# A minibinder against an archaeal Mut7-C RNase domain protein

An arginine in a target loop forms a salt bridge with an aspartate on the binder's third helix. Elsewhere, the binder's N-terminal strand pairs with two stretches of target backbone. The target is an archaeal Mut7-C RNase domain-containing protein, possibly just one domain of it, and the binder has 69 residues.

Target sequence: MLGKLARWLRILGYSTIYDPKLNDDGLIEKGKEGWILLTSDEELSGRAFRDGVKVIKIEHGDITSQLIQVFKTLNLTPKPEEARCSLCNGLLVEIDIDEAEKKGYNIPPTVQTVWKCVECGHLYWKGSHWDNINRVVREINSRLVRSDS

Starting binder: GGSLILIRRRNLRPLTKEEEKFIREIAKRKLSYSEVKREVEAFFRREGLPKDPDIMDQIIRRIYALRRQ

Structure prediction before any mutation:
Amino acid sequence: MLGKLARWLRILGYSTIYDPKLNDDGLIEKGKEGWILLTSDEELSGRAFRDGVKVIKIEHGDITSQLIQVFKTLNLTPKPEEARCSLCNGLLVEIDIDEAEKKGYNIPPTVQTVWKCVECGHLYWKGSHWDNINRVVREINSRLVRSDS
Amino acid sequence: GGSLILIRRRNLRPLTKEEEKFIREIAKRKLSYSEVKREVEAFFRREGLPKDPDIMDQIIRRIYALRRQ
């Protein structure tokens, strides 16, 4: 559930840590570094609040509603042009299409740019997934009360 | 304990003329990722710039984009 939210937040341009085992001291340190906790756990949300860590208790629902909750609460907007690796949060860099094809990928001939995660090596390009991302971004933007951030 | 996610706001700024020049210089050298990262860290140290992972990532992304041209 929250793993899908983390993947989407990375796709939409935000550095996102998904860590099921972070202890209280680690959480407090991350809070001091400006990280914001997103959780569906009422007890954890309460502990984070008491410890001075900014927290959003994520409501159950579909992924788009959860994204809108996060963006509205934090006064953020989706920034897919600044996407990070959806799998590991790593930096995406442009590579030559020839490099991608040498690895055995069938890159559609209409693709002009391929990105690679510098941490895990996963490849990205603008295909049907990109159209879906744009659709989600348009829905989010239309449902946000504010258009600036 | 349930699962948790941490998200961070980004504080990007326009790159300086010195950073743009550095990007152009490094892009010509076709360095590995680890070498590029090391050069960016050295640049920040040399210039007395505070480490900022968002700006450093932006610079690395620009280096790779320029190399492709």

However believable, the structures and binding effects here are computed, not measured. Swapped residues always belong to the binder, and the residues they contact belong to the target.

## The strand and the loop after it

Trial 1 puts serine in place of Leu4, which touches target Asp19, Leu22, Leu37 and Leu44, and valine in place of Ile7, which touches Leu9, Tyr14, Ile36 and Leu38. Predicted affinity is higher, and both swaps carry forward. Ser4 hydrogen-bonds to target Thr39, Val7 loses Tyr14, and binder Ser3 gains a backbone bond with Ser40. Smaller side chains may let the strand settle differently.

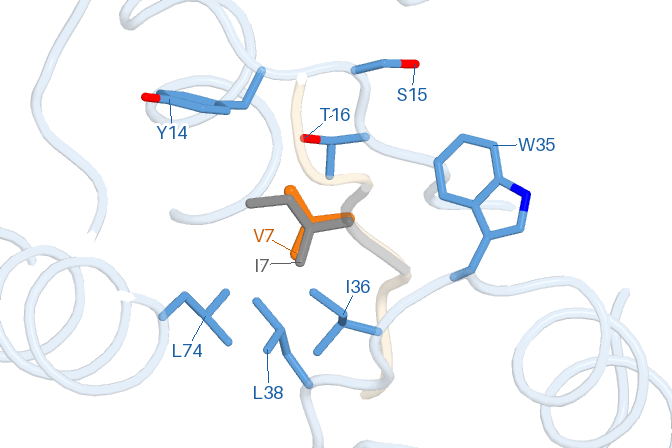
Valine (orange) in place of Ile7 (gray), with target Tyr14, Ile36 and Leu38 in blue. These views use one predicted model apiece and draw its polar contacts as dashes; the text counts only contacts that most of the models share.

Trial 2 tries threonine in place of Arg9, which bonds to target Leu74's backbone, and lysine in place of Arg10, which pairs with Glu82. Predicted affinity barely moves, so neither is kept. Thr9 rests against Leu76 instead, while Lys10 preserves the salt bridge, suggesting that either positive side chain serves.

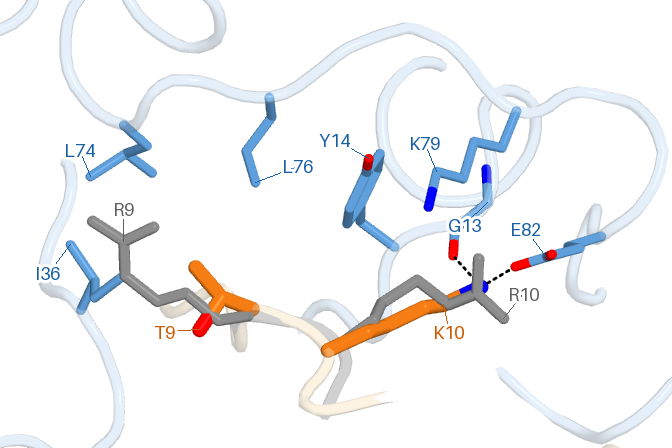
Threonine in place of Arg9 and lysine in place of Arg10, with target Leu74, Leu76 and Glu82.

Trial 3 has valine in place of Ile5, which sits in a largely nonpolar pocket of target Leu2, Leu5, Ala6, Thr16, Tyr18 and Leu38, and phenylalanine in place of Tyr64, which lies against Val93. By the model, binding is about as likely, and neither stays. Val5 loses only Leu5, and Phe64 retains Val93, so the tyrosine hydroxyl seems dispensable.

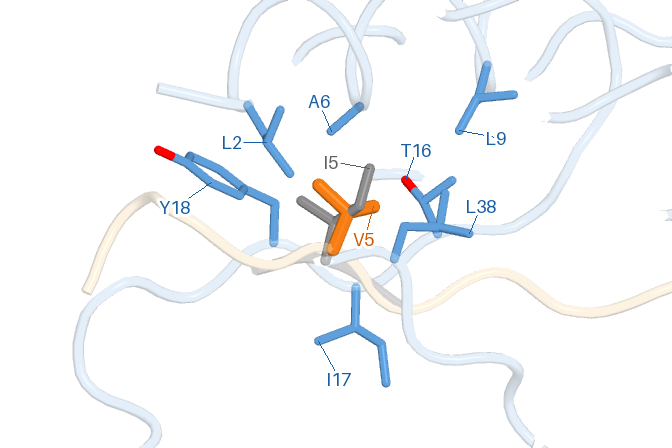
Valine in place of Ile5, with target Leu2, Ala6 and Tyr18.

## The third helix and the strand

Trial 4 places leucine in place of Asp57, which pairs with target Arg84 and touches Leu91, and phenylalanine in place of Arg61, which lies near Arg84's like charge. Predicted affinity is much lower, and both are dropped. The new side chains meet Leu91, but that nonpolar contact probably cannot repay the lost salt bridge.

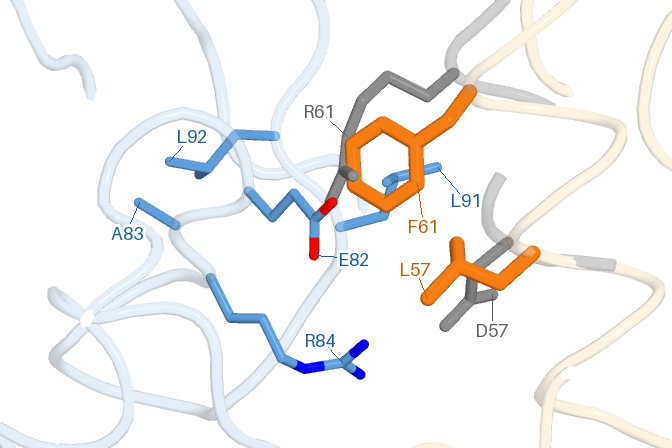
Leucine in place of Asp57 and phenylalanine in place of Arg61, with target Arg84 and Leu91.

Trial 5 combines methionine in place of Gly2, which grazes target Tyr18, with valine in place of Asp57, Arg84's partner. The model finds this design less likely to bind. Met2 only brushes Asp41, and Val57 keeps Leu91 without the salt bridge. Losing that charge pair is again a plausible cause, although binder Arg61 and Arg68 gain contacts.

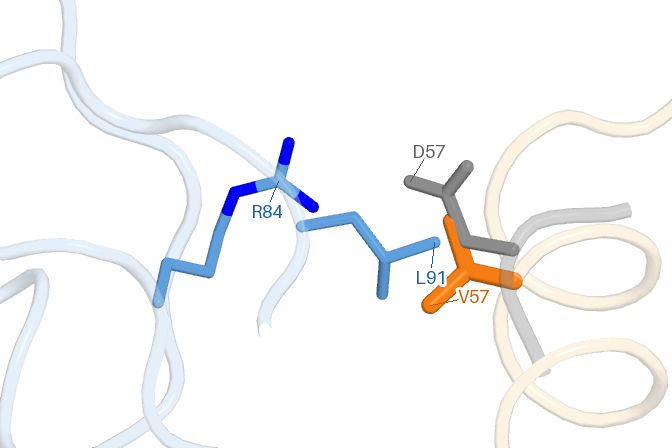
Valine in place of Asp57, with target Arg84 and Leu91.

Trial 6 tests phenylalanine in place of Ile5, in the pocket, and methionine in place of Val7, against target Leu9, Ile36 and Leu38. Predicted affinity is essentially unchanged, and neither is kept. Phe5 adds Leu9, and Met7 reaches Tyr14, Val70 and Leu74. This face seems to accept extra bulk without rewarding it.

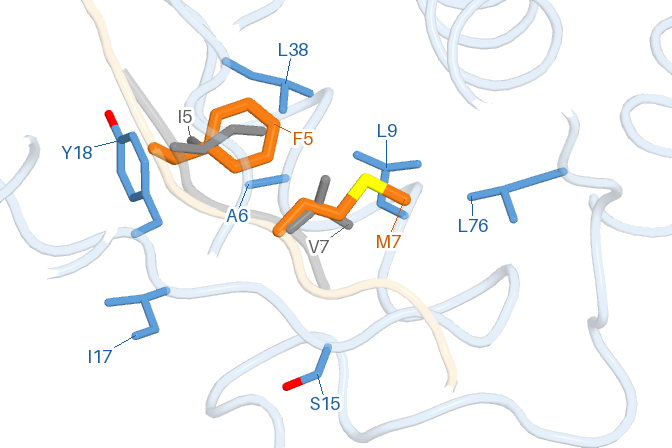
Phenylalanine in place of Ile5 and methionine in place of Val7, with target Leu9, Tyr18 and Leu38.

Trial 7 brings proline in place of Leu12, which brushes target Glu82, and asparagine in place of Arg61, near Arg84. Binding is far less likely, by the model. Pro12 has no stable contact, and Asn61 merely skims Leu91, Leu92 and Val93. The contacts explain little, though proline may distort the loop.

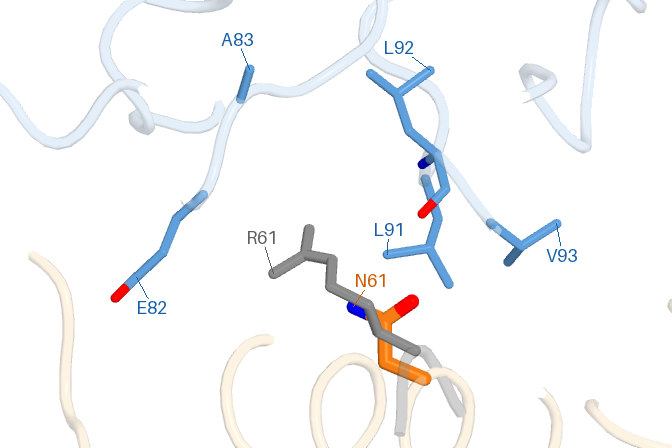
Asparagine in place of Arg61, with target Leu91, Leu92 and Val93.

Trial 8 repeats asparagine in place of Arg61, now with proline in place of Arg9, which touches target Ile36 and bonds to Leu74. Predicted affinity is far lower than for the best design so far. Pro9 keeps Ile36 and adds Leu76 but loses the hydrogen bond. Suspicion falls on the shared Asn61, yet each trial also introduces a proline.

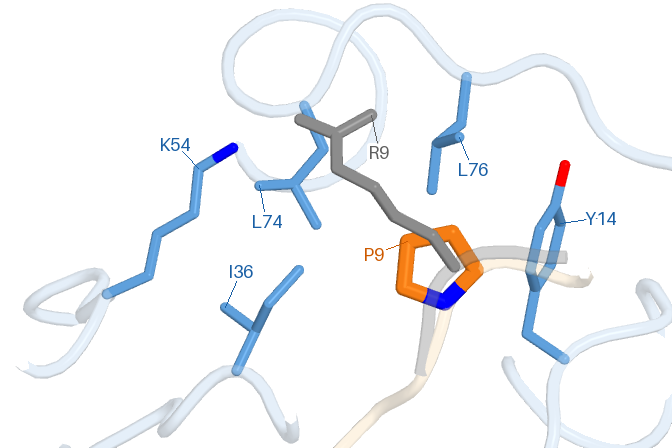
Proline in place of Arg9, with target Ile36, Leu74 and Leu76.

Trial 9 uses alanine in place of Arg8, which contacts target Ser15 and Trp35, and glutamate in place of Asp57, paired with Arg84. The result is much lower predicted affinity. Both positions keep their partners, and although binder Val7 stops packing against Ile36, the contacts hardly explain the drop. Side-chain length may matter at either position.

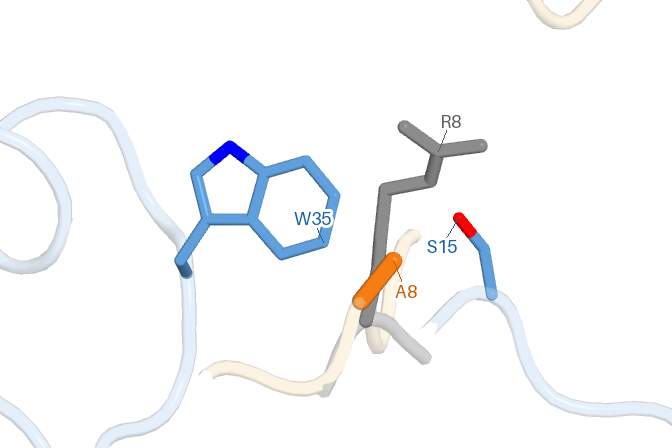
Alanine in place of Arg8, with target Ser15 and Trp35.

Trial 10 sets methionine in place of Ser4, which bonds to target Thr39, and histidine in place of Ile5, in the pocket. Predicted affinity is lower. Met4 loses that bond, binder Ser3 loses its bonds to Thr39 and Ser40, and His5's side chain meets only Ala6 and Tyr18. Poorer pocket filling and a loosened strand could both contribute.

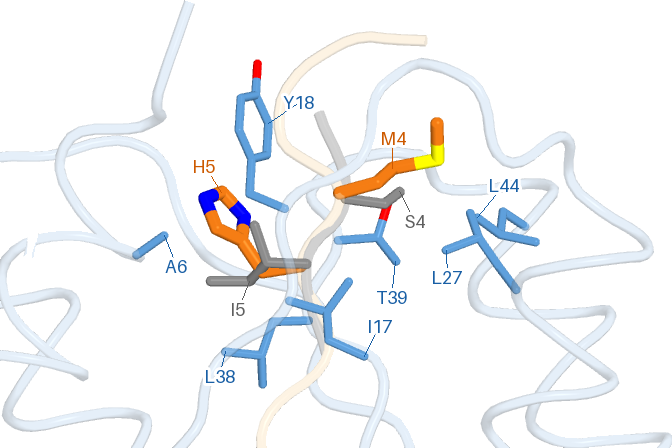
Methionine in place of Ser4 and histidine in place of Ile5, with target Ala6, Tyr18 and Thr39.

Trial 11 pairs histidine in place of Arg9, bonded to target Leu74, with tyrosine in place of Arg61, near Arg84. By the model, binding is less likely, so the trial 1 design remains the best so far. His9 touches Leu76, and Tyr61 hydrogen-bonds to Glu94. Since position 9 tolerates threonine, losing Arg61 is the likelier cause.

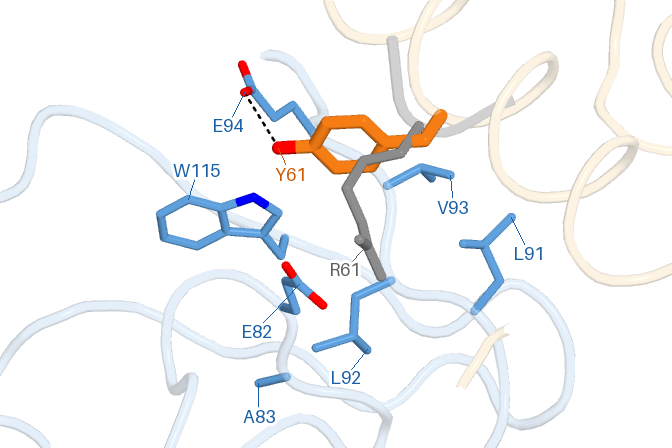
Tyrosine in place of Arg61, with target Glu82, Leu91 and Glu94.

## The N-terminus, the loop and the helix tip

Trial 12 introduces proline in place of Gly2 and tryptophan in place of Leu12, where the old residues graze target Tyr18 and Glu82, respectively. This design is more likely to bind, by the model, and both swaps carry forward. Binder Pro2 and Gly1 form backbone bonds with target Leu2 and Leu22, Trp12 lies against Glu82, and binder Arg61 bonds to Glu81's backbone. A stiffer terminus, a broader loop contact or both may be responsible.

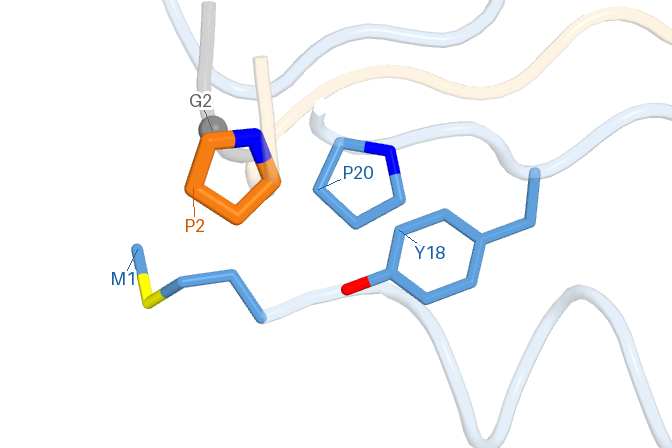
Proline in place of Gly2, with target Met1, Tyr18 and Pro20.

Trial 13 has histidine in place of Arg9, now near target Lys54 and still bonded to Leu74, and isoleucine in place of Arg68, which forms salt bridges with Glu94 and Asp96. Predicted affinity holds level, and neither stays. His9 makes only glancing contacts, while Ile68 lies along Glu94, Ile95 and Asp96. Packing may offset the lost bridges, and histidine's tolerance here further implicates the Arg61 swap in trial 11.

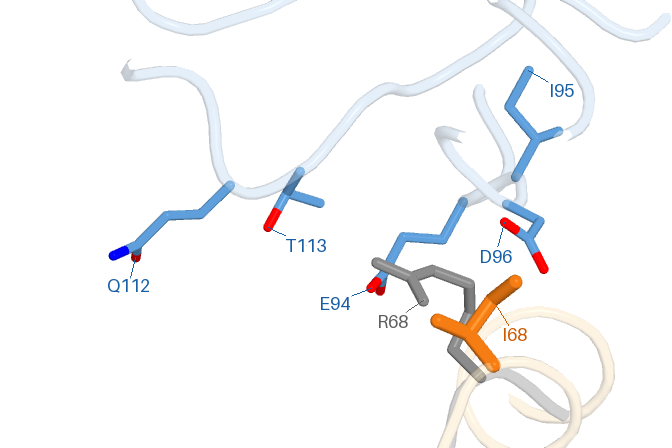
Isoleucine in place of Arg68, with target Glu94, Ile95 and Asp96.

## Both faces of the strand

Trial 14 tries glutamine in place of Ser3, bonded to target Thr39 and Ser40, and arginine in place of Leu6, against Ile17, Leu27, Lys30, Trp35 and Leu37. The model rates binding about equally likely, and both are set aside. Gln3 loses Ser40, and Arg6 loses both leucines. Its long nonpolar stem may preserve enough packing despite Lys30's like charge.

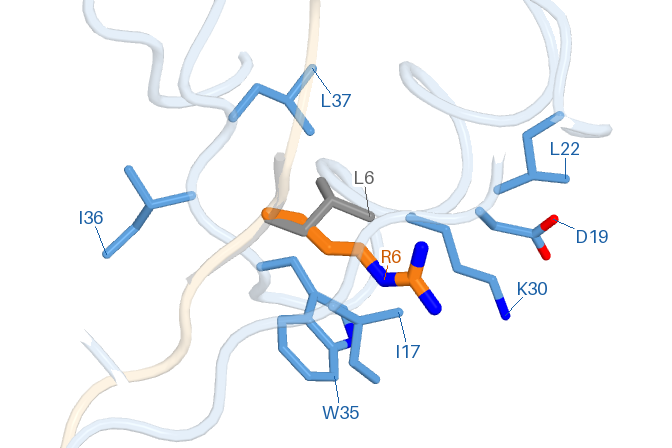
Arginine in place of Leu6, with target Ile17, Lys30 and Trp35.

Trial 15 puts leucine in place of Ile5, in the pocket, and methionine in place of Tyr64, on target Val93. Predicted affinity comes out lower. The new leucine keeps the pocket contacts and adds Leu9, Met64 retains Val93, and binder Arg68 stops packing against Ile95. The contacts give no clear cause, though isoleucine's branching or tyrosine's ring may matter.

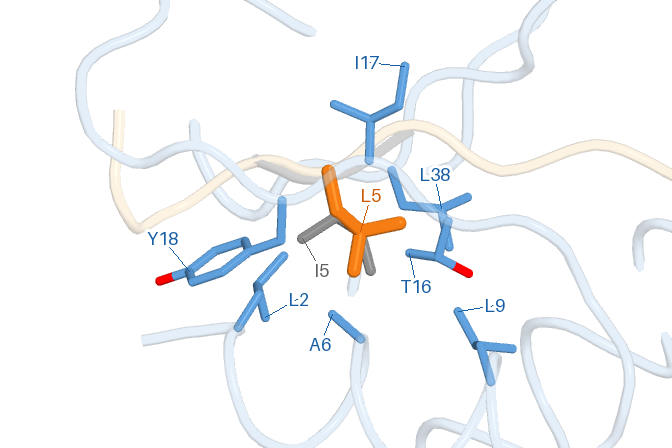
Leucine in place of Ile5, with target Leu9, Tyr18 and Leu38.

Trial 16 tests aspartate in place of Ser4, bonded to target Thr39, and tyrosine in place of Arg9, near Lys54 and Leu74. There is little change in predicted affinity, and neither is kept. Asp4 preserves the Thr39 bond but approaches negative Asp24, while Tyr9 bonds to Lys54 and touches Ile36 and Leu76. Gains and costs may cancel.

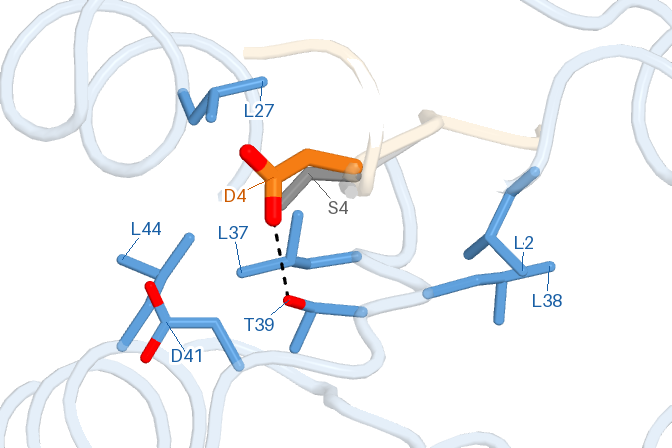
Aspartate in place of Ser4, with target Leu27 and Thr39.

Trial 17 combines glutamate in place of Leu6 with tyrosine in place of Arg8, two positions that touch target Trp35. Binding becomes much less likely, by the model. Both keep Trp35 and their backbone bonds, but Glu6 no longer packs against Ile17. A carboxylate among nonpolar residues may be costly, or Arg8 may matter more than its contacts suggest.

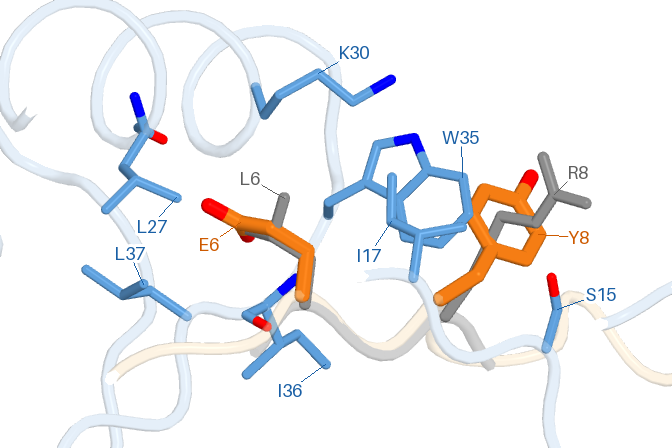
Glutamate in place of Leu6 and tyrosine in place of Arg8, with target Ile17, Lys30 and Trp35.

Trial 18 uses aspartate in place of Ser3, bonded to target Thr39 and Ser40, and threonine in place of Val7, against Ile36 and Leu38. Predicted affinity stays about the same, and neither carries forward. Asp3 loses both bonds, while Thr7 gains hydrogen bonds to Ser15 and Thr16, perhaps in compensation.

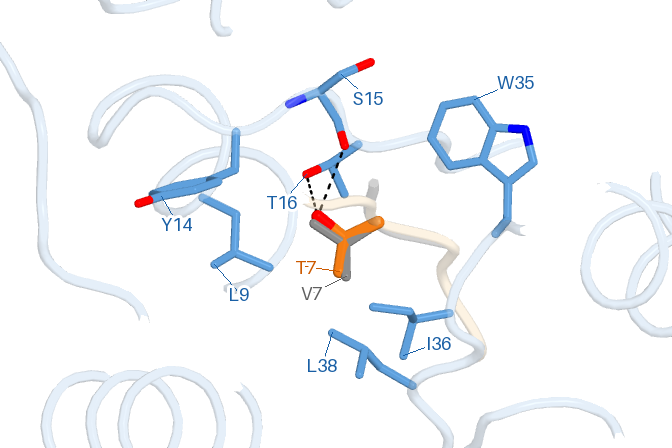
Threonine in place of Val7, with target Ser15, Thr16 and Leu38.

Trial 19 sets serine in place of Ile5, in the pocket, and glutamate in place of Arg10, paired with target Glu82. Predicted affinity is far lower. Ser5 gives up the pocket packing, and Glu10 faces Glu82's like charge, although it pairs with Arg84. Either the emptied pocket or the charge reversal could account for this.

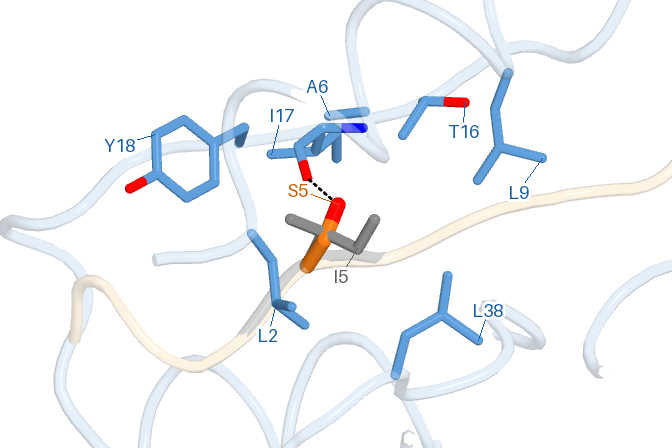
Serine in place of Ile5, with target Ile17, Tyr18 and Leu38.

## The whole interface

The best design overall comes from trial 12 and has higher predicted affinity than the start. It carries proline in place of Gly2, serine in place of Leu4, valine in place of Ile7 and tryptophan in place of Leu12.

Final binder: GPSSILVRRRNWRPLTKEEEKFIREIAKRKLSYSEVKREVEAFFRREGLPKDPDIMDQIIRRIYALRRQ

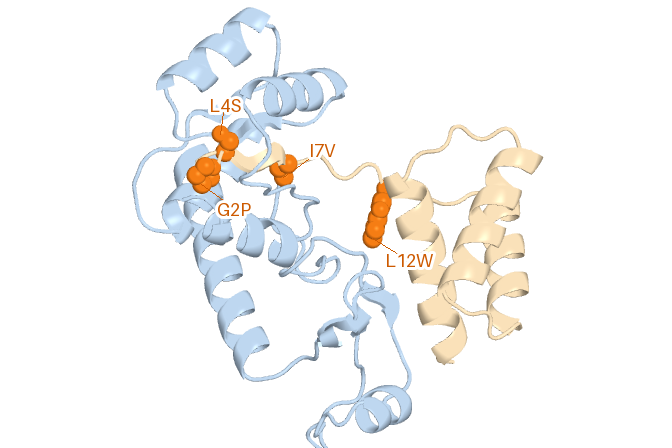
The final complex, with the target pale blue, the binder pale orange and the changed side chains as orange spheres.

The predictions favor a strand whose backbone bonds to target Ser15 and Ile17 on one side and Ile36, Leu38 and Ser40 on the other. They favor a nonpolar side chain at binder position 5, with isoleucine, valine and phenylalanine all accepted, and leucine or the long stem of arginine at 6. Serine at 4 with valine at 7 is preferred, as is proline at 2 with tryptophan at 12. Beyond the strand, they favor keeping Arg8, a positive residue at 10 facing target Glu82, Asp57 facing target Arg84, Arg61, and an aromatic ring at 64. Binder positions 3, 9 and 68 look more forgiving.

Because every swap comes paired, these assignments are inferences. Within that limit, the predictions argue against polar residues at 5, negative charge at 6 or 10, proline at 9 or 12, and replacing binder Arg8, Asp57 or Arg61.